# Interface substitutions in a minibinder for an archaeal DUF424 protein

## The covered surface

The binder covers a surface built mainly from β-strands on its target, an archaeal DUF424 domain-containing protein. Aliphatic and aromatic side chains mix there with charged ones, and a strand near the target's C-terminus offers an edge for backbone pairing. The 82-residue minibinder meets this surface with helices 1, 3 and 4 and a terminal strand.

Target sequence: MPIRMKVYHRGKETLVAAADADLIGKTFREGKLKIEVGKFYEGDVVTEEAFLDHLKLATIGNFVGKETIDAAKRGGYASDDGVLWIGGVPHAQYVLMIG

Starting binder sequence: DKLYEKLRGMSIEELIKMVEEEGKKNPLLKRVFERPRRMYEELIRESKDPEEREQARQLLSIMAIPLLLSPGTLKGILVRFQ

This is the structural model for those sequences.
């Protein structure tokens, strides 16, 4: 499963937003929660190795889909405890804390 | 879970206020939330793409809810320290 990945730089923050390629273009809802897996995630097609290499430089990770989250878990950037299911898709987040 | 059902129906403004109140008891929780908050608020303010701005707004809710579900343990987010 290819991973789609987009990198955002703002101030001191680097966000890696990534999703399973087959979720691109879909919207998932639960209550007032909504994940649009659109342009926010629609970036480069990357391998797991490239994805994890970018996460080494990230301060924030934002992951949608089972395959992307499994890859993040293998690299130590996600865990099952942090998964929130929204409309049938899993979402997970990573934060780097300095101190 | 009744807490989750309540939280997923709340506005982002209400959720942020709750995170701030929990942060008074759990300062690490407040610190963990502040980093993604800054990123998403900057995207909301500066992105030229309306879709990116709206998605960043939605992600603030998605970030806040797991933290509020388990505020003492930080289970809702993977945190690495340096």
């Amino acid at each position: 499963m290819p991973i789609r990945m987009k990198v955002y730089h703002r101030g001191k923050e680097t966000l890696v937003a990534a999703a399973d390629a087959d979720l691109i273009g879909k919207t998932f809802r639960e209550g007032k929660l909504k994940i649009e897996v659109g342009k926010f995630y629609e970036g480069d097609v990357v391998t797991e190795e490239a994805f994890l290499d970018h996460l080494k430089l990230a301060t924030i990770g934002n992951f949608v889909g089972k395959e992307t989250i499994d890859a993040a878990k293998r690299g130590g950037y996600a865990s099952d405890d942090g998964v929130l299911w929204i409309g049938g898709v899993p979402h997970a987040q990573y934060v780097l804390m300095i101190g | 879970d009744k807490l989750y059902e309540k939280l997923r129906g709340m506005s982002i403004e209400e959720l942020i206020k709750m995170v701030e109140e929990e942060g008074k008891k759990n300062p690490l929780l407040k610190r963990v939330f502040e980093r993604p908050r800054r990123m998403y608020e900057e995207l909301i303010r500066e992105s030229k793409d309306p879709e990116e701005r709206e998605q960043a707004r939605q992600l603030l809710s998605i970030m806040a809810i797991p933290l509020l579900l388990s505020p003492g343990t930080l289970k809702g987010i993977l945190v690495r320290f340096q």

All structures and changes in binding described here are computed, not measured. Each design is made from, and compared with, the best one so far, called the working design. Target residues are labelled as such, and all others belong to the binder.

## The helical contacts

Design 1, with R8→M in helix 1 and E42→A in helix 3, is predicted to bind more tightly than the starting sequence. M8 gives up the arginine's salt bridge to target E30 but still lies against target E30 and L33, while A42 keeps the contact with target R10. Methionine may suit the neighbouring leucine, though neither substitution is tested alone. Both are carried forward.

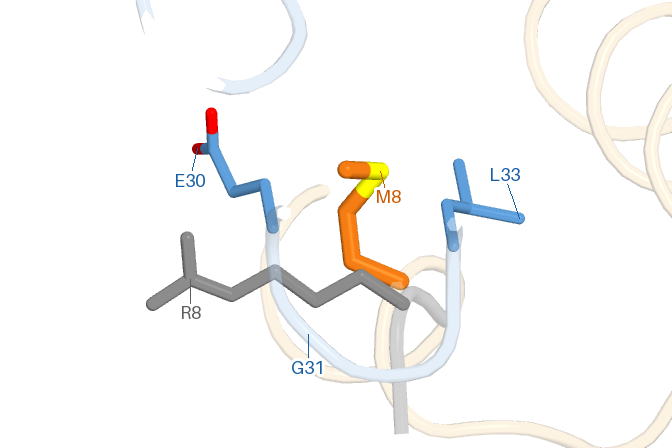
R8→M beside target E30, G31 and L33, with the old side chain gray, the new one orange and target residues blue. The close-ups each come from a single predicted structure, whose polar contacts are dashed; the text follows the consensus of the predictions, so the two can differ.

For E51→Q and Q58→S, both in helix 4, modelled affinity shows no real departure from the working design. Q51 removes a negative charge near target E36 but finds no steady partner. S58 hydrogen-bonds to the backbone of target K34, as the glutamine does. Like every pair that merely ties, this one is set aside.

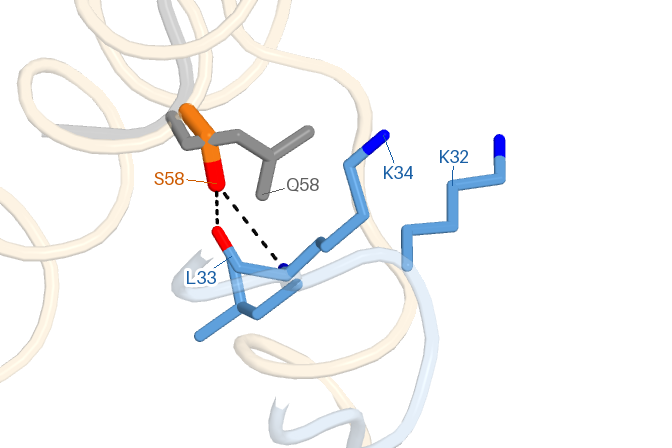
Q58→S beside target K32, L33 and K34.

With L59→A and P66→L in helix 4, design 3 is expected to outperform the working design. The smaller A59 leaves target N62, stays against target F40 and gains a backbone hydrogen bond to target Q93. L66 reaches target L84 and Q93, whereas the proline has no steady contact. Nearby, Y40 gains contact with target F40 and a hydrogen bond to target Q93. Redistributing bulk may let the helices seat better, and both substitutions are kept.

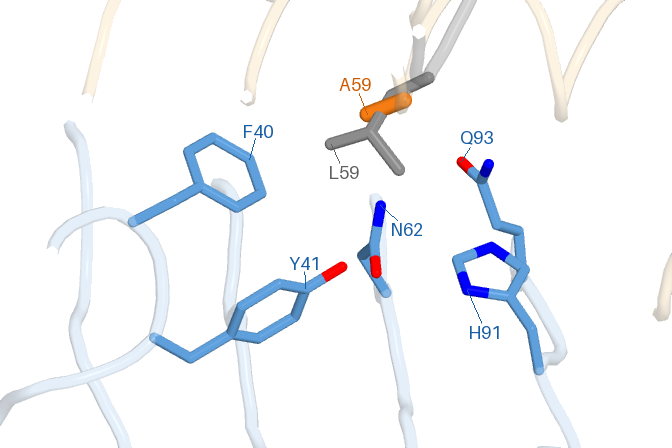
L59→A among target F40, N62, H91 and Q93.

## Helix faces and the paired strand

Together, E54→N in helix 4 and F81→M in the strand are computed to be binding-neutral. N54 turns a like-charge approach to target E36 into a hydrogen bond, and M81 rests on target M97 as the phenylalanine does. Again, easing repulsion near target E36 brings no evident benefit.

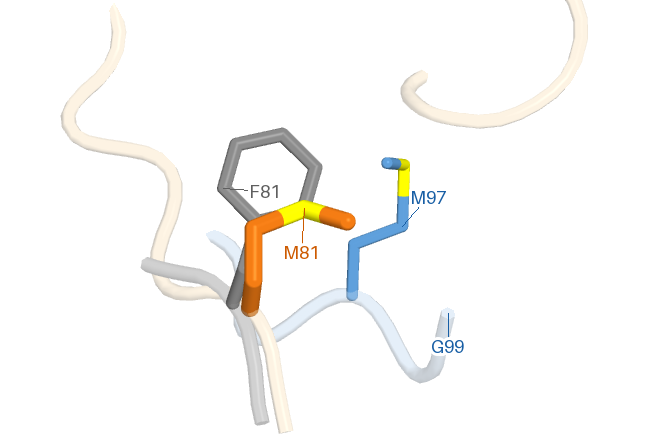
F81→M beside target M97 and G99.

Carrying G9→K in helix 1 and Y40→E in helix 3, design 5 is predicted to bind more loosely. Position 9 only grazes target K32 in either form. Y40, however, contacts target L15 and F40 and hydrogen-bonds to target N62 and Q93, while glutamate retains only faint contact. Replacing a well-fitted ring with a charge in a partly nonpolar site is the likelier cause.

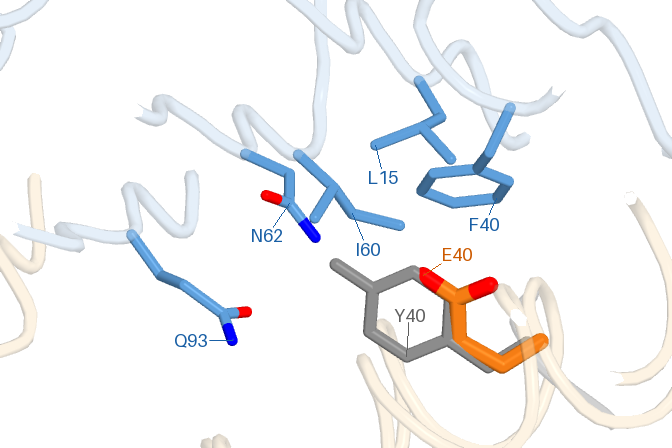
Y40→E among target L15, F40, N62 and Q93.

Overall, the variant with Y4→F in helix 1 and L66→K binds no differently in the model. Without the hydroxyl, F4 loses hydrogen bonds to target E30 and the target W85 backbone, and lies against target E30 and L33. K66 keeps contact with target L84 and hydrogen-bonds to target H91, so its aliphatic stem may stand in for leucine.

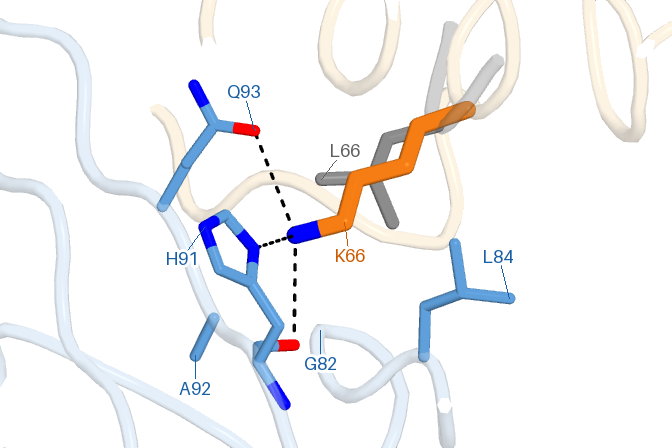
L66→K near target L84, H91 and Q93.

Design 7, with P36→N in helix 3 and L78→Y in the strand, is predicted to bind far more loosely than the working design. N36 retains the proline's contact with target I60 but loses target V95. Y78 preserves backbone pairing with target Q93 and V95 and adds contact with target G76 and S79. A polar amide facing aliphatic side chains could be costly, but this design alone cannot assign the loss.

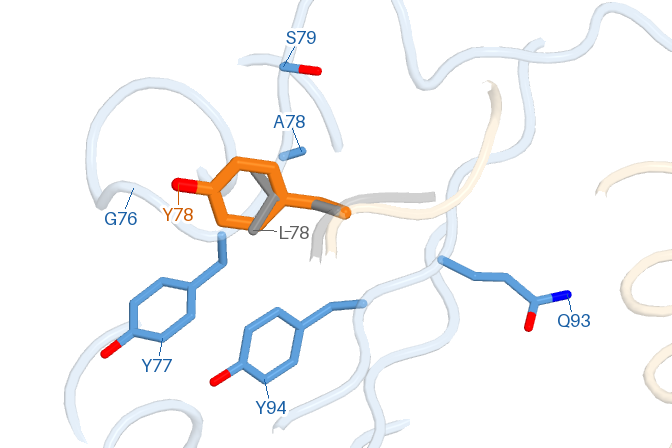
L78→Y beside target G76, Y77, A78, S79 and Y94.

For R35→M in helix 3 and E51→Y, computed affinity is essentially unchanged. M35 forfeits a salt bridge to target E13 and a hydrogen bond to the target L96 backbone, yet still stretches along target E13, T59 and I60 and reaches target V95. Y51 loses the glutamate's contact with target K39. Nonpolar contact may offset the missing polar bonds.

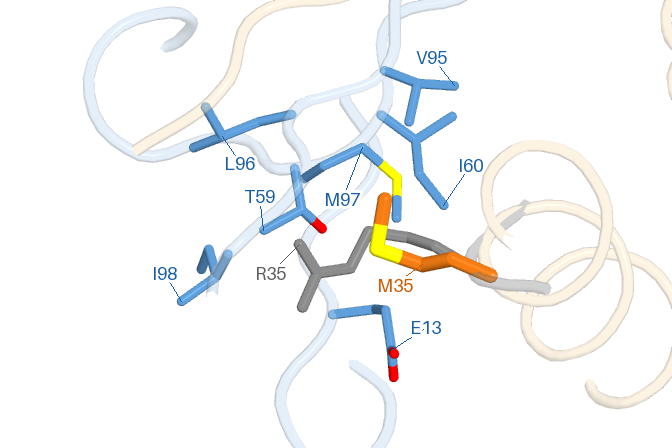
R35→M among target E13, T59, I60, V95 and L96.

With P36→L and the helix 4 substitution S61→K, design 9 is expected to surpass the working design. L36 sits against target I60, and K61 reaches target L33, where serine has no steady contact. L43 regains target F40, although R35 loses some packing. Like asparagine, leucine loses target V95, so that contact cannot explain their different outcomes. Its nonpolar, helix-favoring character may help, as may the lysine's long stem. Both substitutions join the working design.

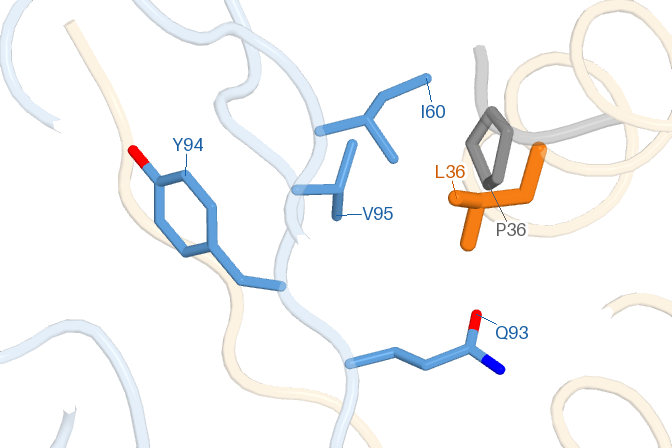
P36→L near target I60, Q93, Y94 and V95.

Combining M10→K in a loop with L28→F in helix 3 is neutral for predicted binding. Position 10 has no steady target contact before or after. F28 turns a glancing approach to target M97 into fuller contact, without a net gain.

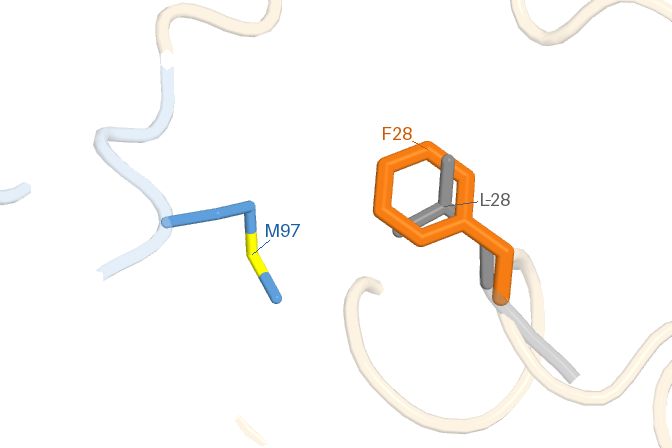
L28→F beside target M97.

Carrying L28→F and L78→Y, design 11 is modelled to bind much like the working design. F28 again meets target M97, and Y78 again spreads toward target G76 and S79 with the strand pairing intact. This tolerance of tyrosine points to P36→N as the liability in design 7, although the surrounding sequences differ.

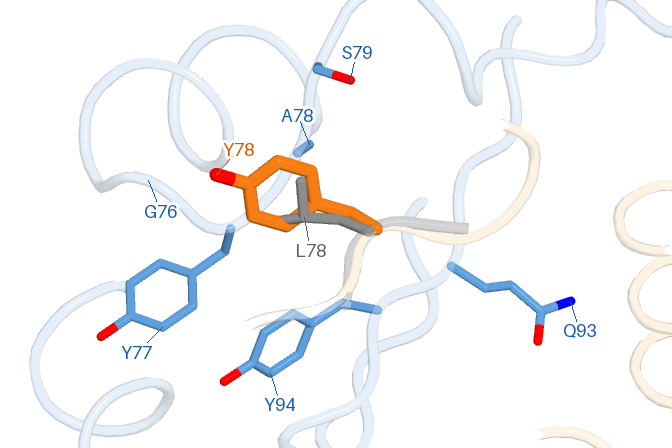
L78→Y with target G76, Y77, S79, Q93 and Y94.

## Helix 4 and the target's basic patch

Taken as a whole, the variant with E46→D in helix 3 and I62→Y in helix 4 is predicted to bind no differently. The shorter D46 keeps the salt bridge to target R10. Y62 stays against target I86 and H91, exchanges target I35 for target L33 and L84, and hydrogen-bonds to the target K34 backbone. This largely nonpolar site appears to have room for a ring.

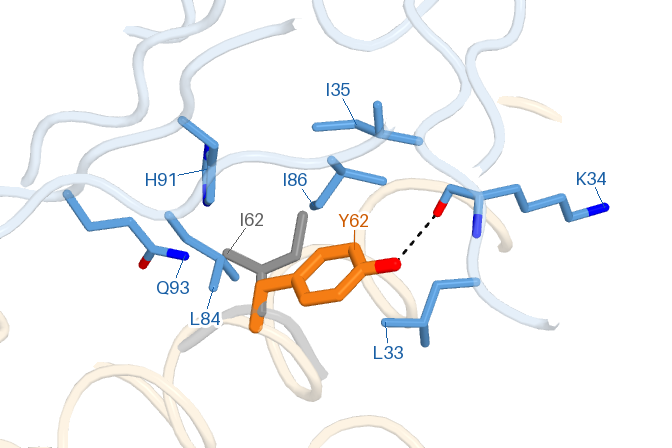
I62→Y among target L33, K34, I35, L84, I86 and H91.

Design 13, with E46→M and K61→F, is probably indistinguishable from the working design in modelled binding. M46 loses the salt bridge and only brushes target R10, which suggests that this ion pair is dispensable. F61 leans on target L33 as lysine does, so reach may matter more than charge there.

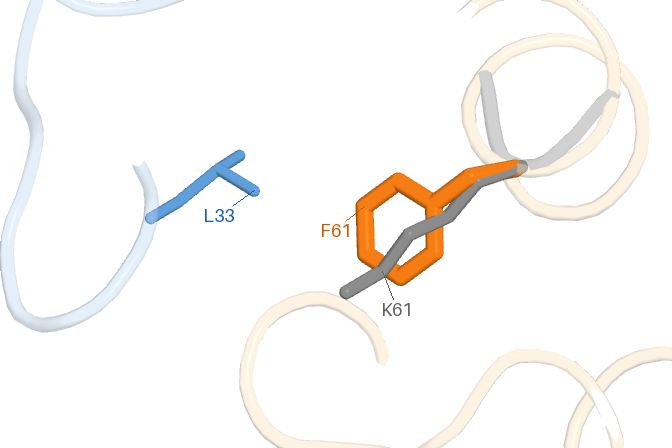
K61→F beside target L33.

For E46→Y and the helix 4 substitution E52→K, predicted affinity shows a large decline. Y46 loses the bridge to target R10, a loss tolerated with methionine. E52 forms a salt bridge with target K6 and a hydrogen bond with target Y8, whereas K52 loses both and puts a positive charge beside that target lysine. The charge reversal is the likelier cause, and a new salt bridge from D49 to target K39 does not rescue the design.

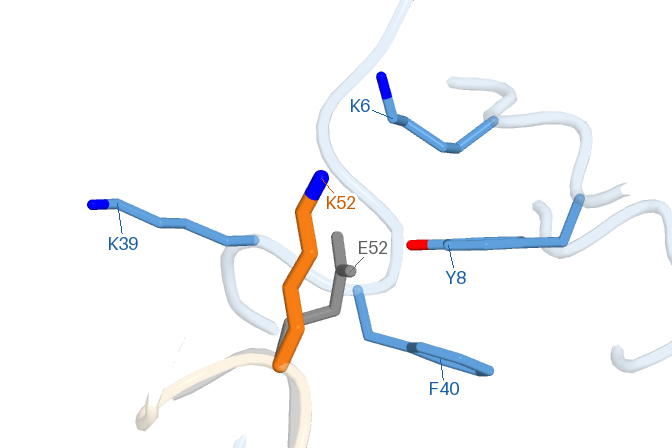
E52→K among target K6, Y8, K39 and F40.

With L66→M and L78→K, design 15 is expected to match the working design. M66 keeps target L84 and trades target Q93 for target H91 and A92. K78 preserves the backbone pairing and the contacts with target Y77, A78 and Y94. Both positions seem to accept varied side chains with enough hydrocarbon.

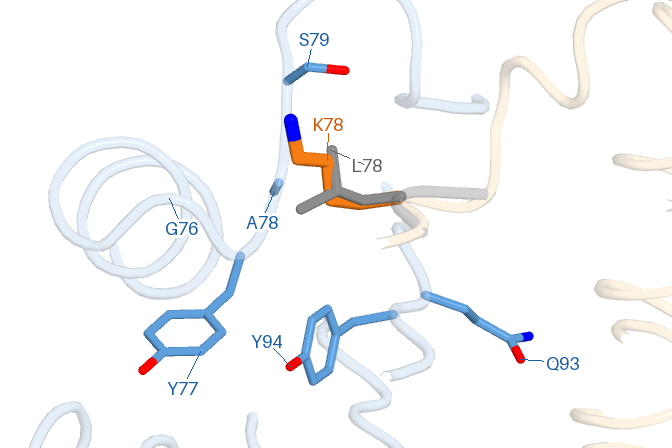
L78→K beside target Y77, A78 and Y94.

Together, I62→Y and M63→H in helix 4 are a large loss for computed binding. Y62 again leaves target I35, this time contacting target Q93 and hydrogen-bonding to the target H91 backbone. H63 hydrogen-bonds to target Q93, which methionine scarcely reaches, while Y40 loses its hold on that residue. Since design 12 tolerates Y62, the histidine or the combined bulk may be displacing a more useful interaction.

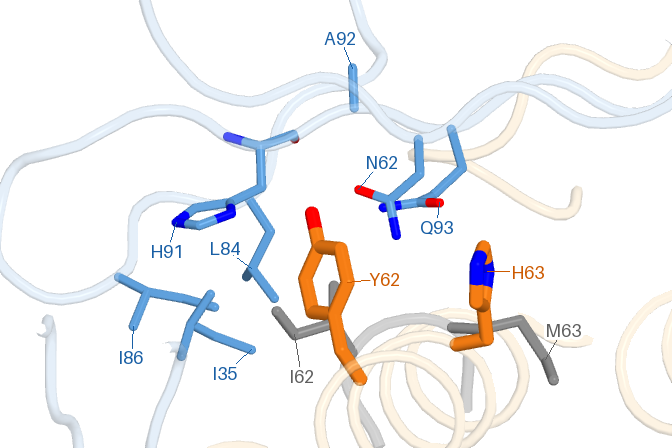
I62→Y and M63→H among target I35, L84, I86, H91 and Q93.

## Helix 3 and the target's strand edge

Carrying R35→L and A42→S, design 17 is predicted to hold the target more loosely. L35 exchanges the polar bonds to target E13 and L96 for contact with target I60 and V95, and S42 gains a hydrogen bond to target R10. Methionine loses the same bonds without penalty in design 8, so their loss is an incomplete explanation. Side-chain shape, the partner substitution or the now adjacent L36 may matter.

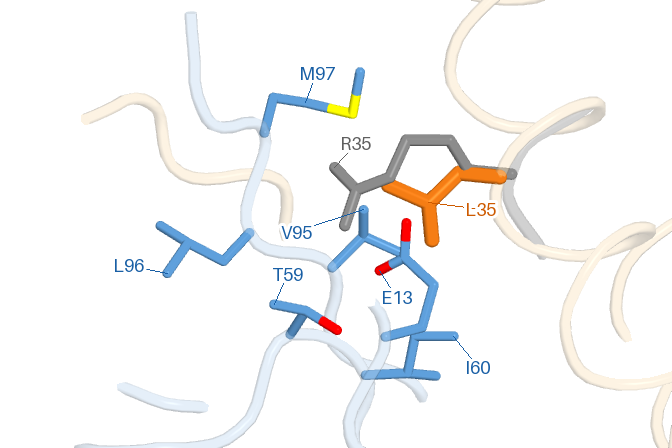
R35→L among target E13, I60, V95, L96 and M97.

All told, the variant with R35→A and the helix 4 substitution Q55→Y binds more weakly in the model. A35 hardly reaches the surface that arginine engages. Y55 hydrogen-bonds to target E36 but gives up the glutamine's bonds to the backbone of target G38, K39 and F40. Either substitution could account for the decline.

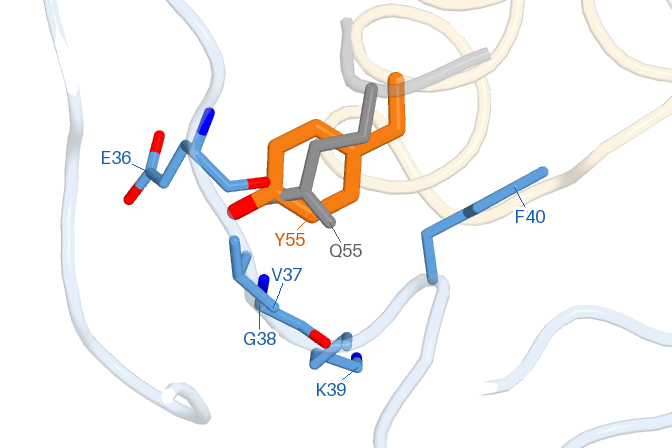
Q55→Y beside target E36, G38, K39 and F40.

Design 19, with L43→V in helix 3 and R80→Q in the strand, is predicted to be a looser binder than the working design. V43 keeps target Y8 and F40 but loses target R10. R80 lies along target Y77 and Y94, hydrogen-bonds to target G75, G76 and Y77, and pairs its backbone with target V95 and M97. Q80 retains only a slight touch on target M97, making it the more plausible cause, though it is not tested alone.

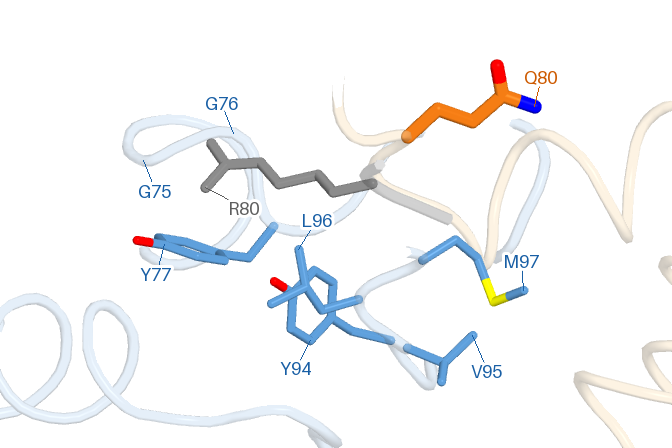
R80→Q among target G75, G76, Y77, Y94, V95 and M97.

## What the target wants from a binder

The best design overall is design 9, which carries R8→M, P36→L, E42→A, L59→A, S61→K and P66→L. Its predicted binding is far better than that of the starting sequence, and its interface is modelled with confidence.

Final binder sequence: DKLYEKLMGMSIEELIKMVEEEGKKNPLLKRVFERLRRMYEALIRESKDPEEREQARQALKIMAILLLLSPGTLKGILVRFQ

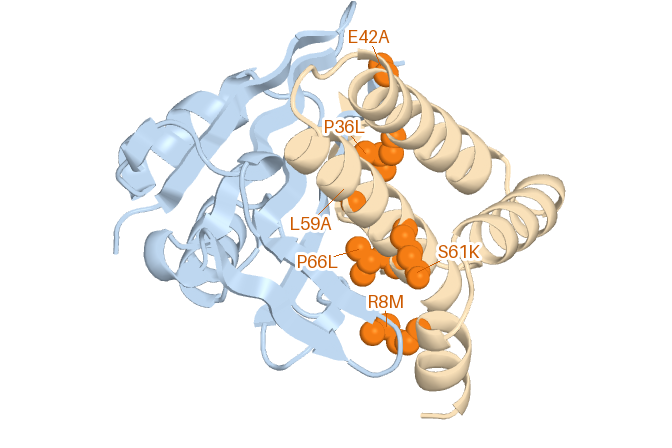
The final complex, with the target pale blue, the binder pale orange and side chains that differ from the start as orange spheres.

Because substitutions come in pairs, preferences at single positions are inferences. The predictions favor a strand at positions 78 to 82 that pairs with the target edge from Q93 to G99, with arginine at 80. In the helices, they favor tyrosine at 40 for target N62 and Q93, an acid at 52 for target K6, and glutamine at 55 for the backbone around target K39. Position 35 fares best with a long, unbranched side chain.

Around these polar anchors, the predictions favor hydrocarbon contact: methionine at 8, leucine at 36 against target I60, and a small residue at 59 together with a longer one at 66 that reaches target L84. A side chain at 61 that reaches target L33 also fits, while positions 46 and 78 accept varied chemistry.

The predictions disfavor a polar amide at 36, an acid at 40, a positive charge at 52, a shorter side chain at 80, and rings at both 62 and 63. Added contacts are no assurance of better predicted binding, particularly when they come at the expense of those between Y40 and target Q93.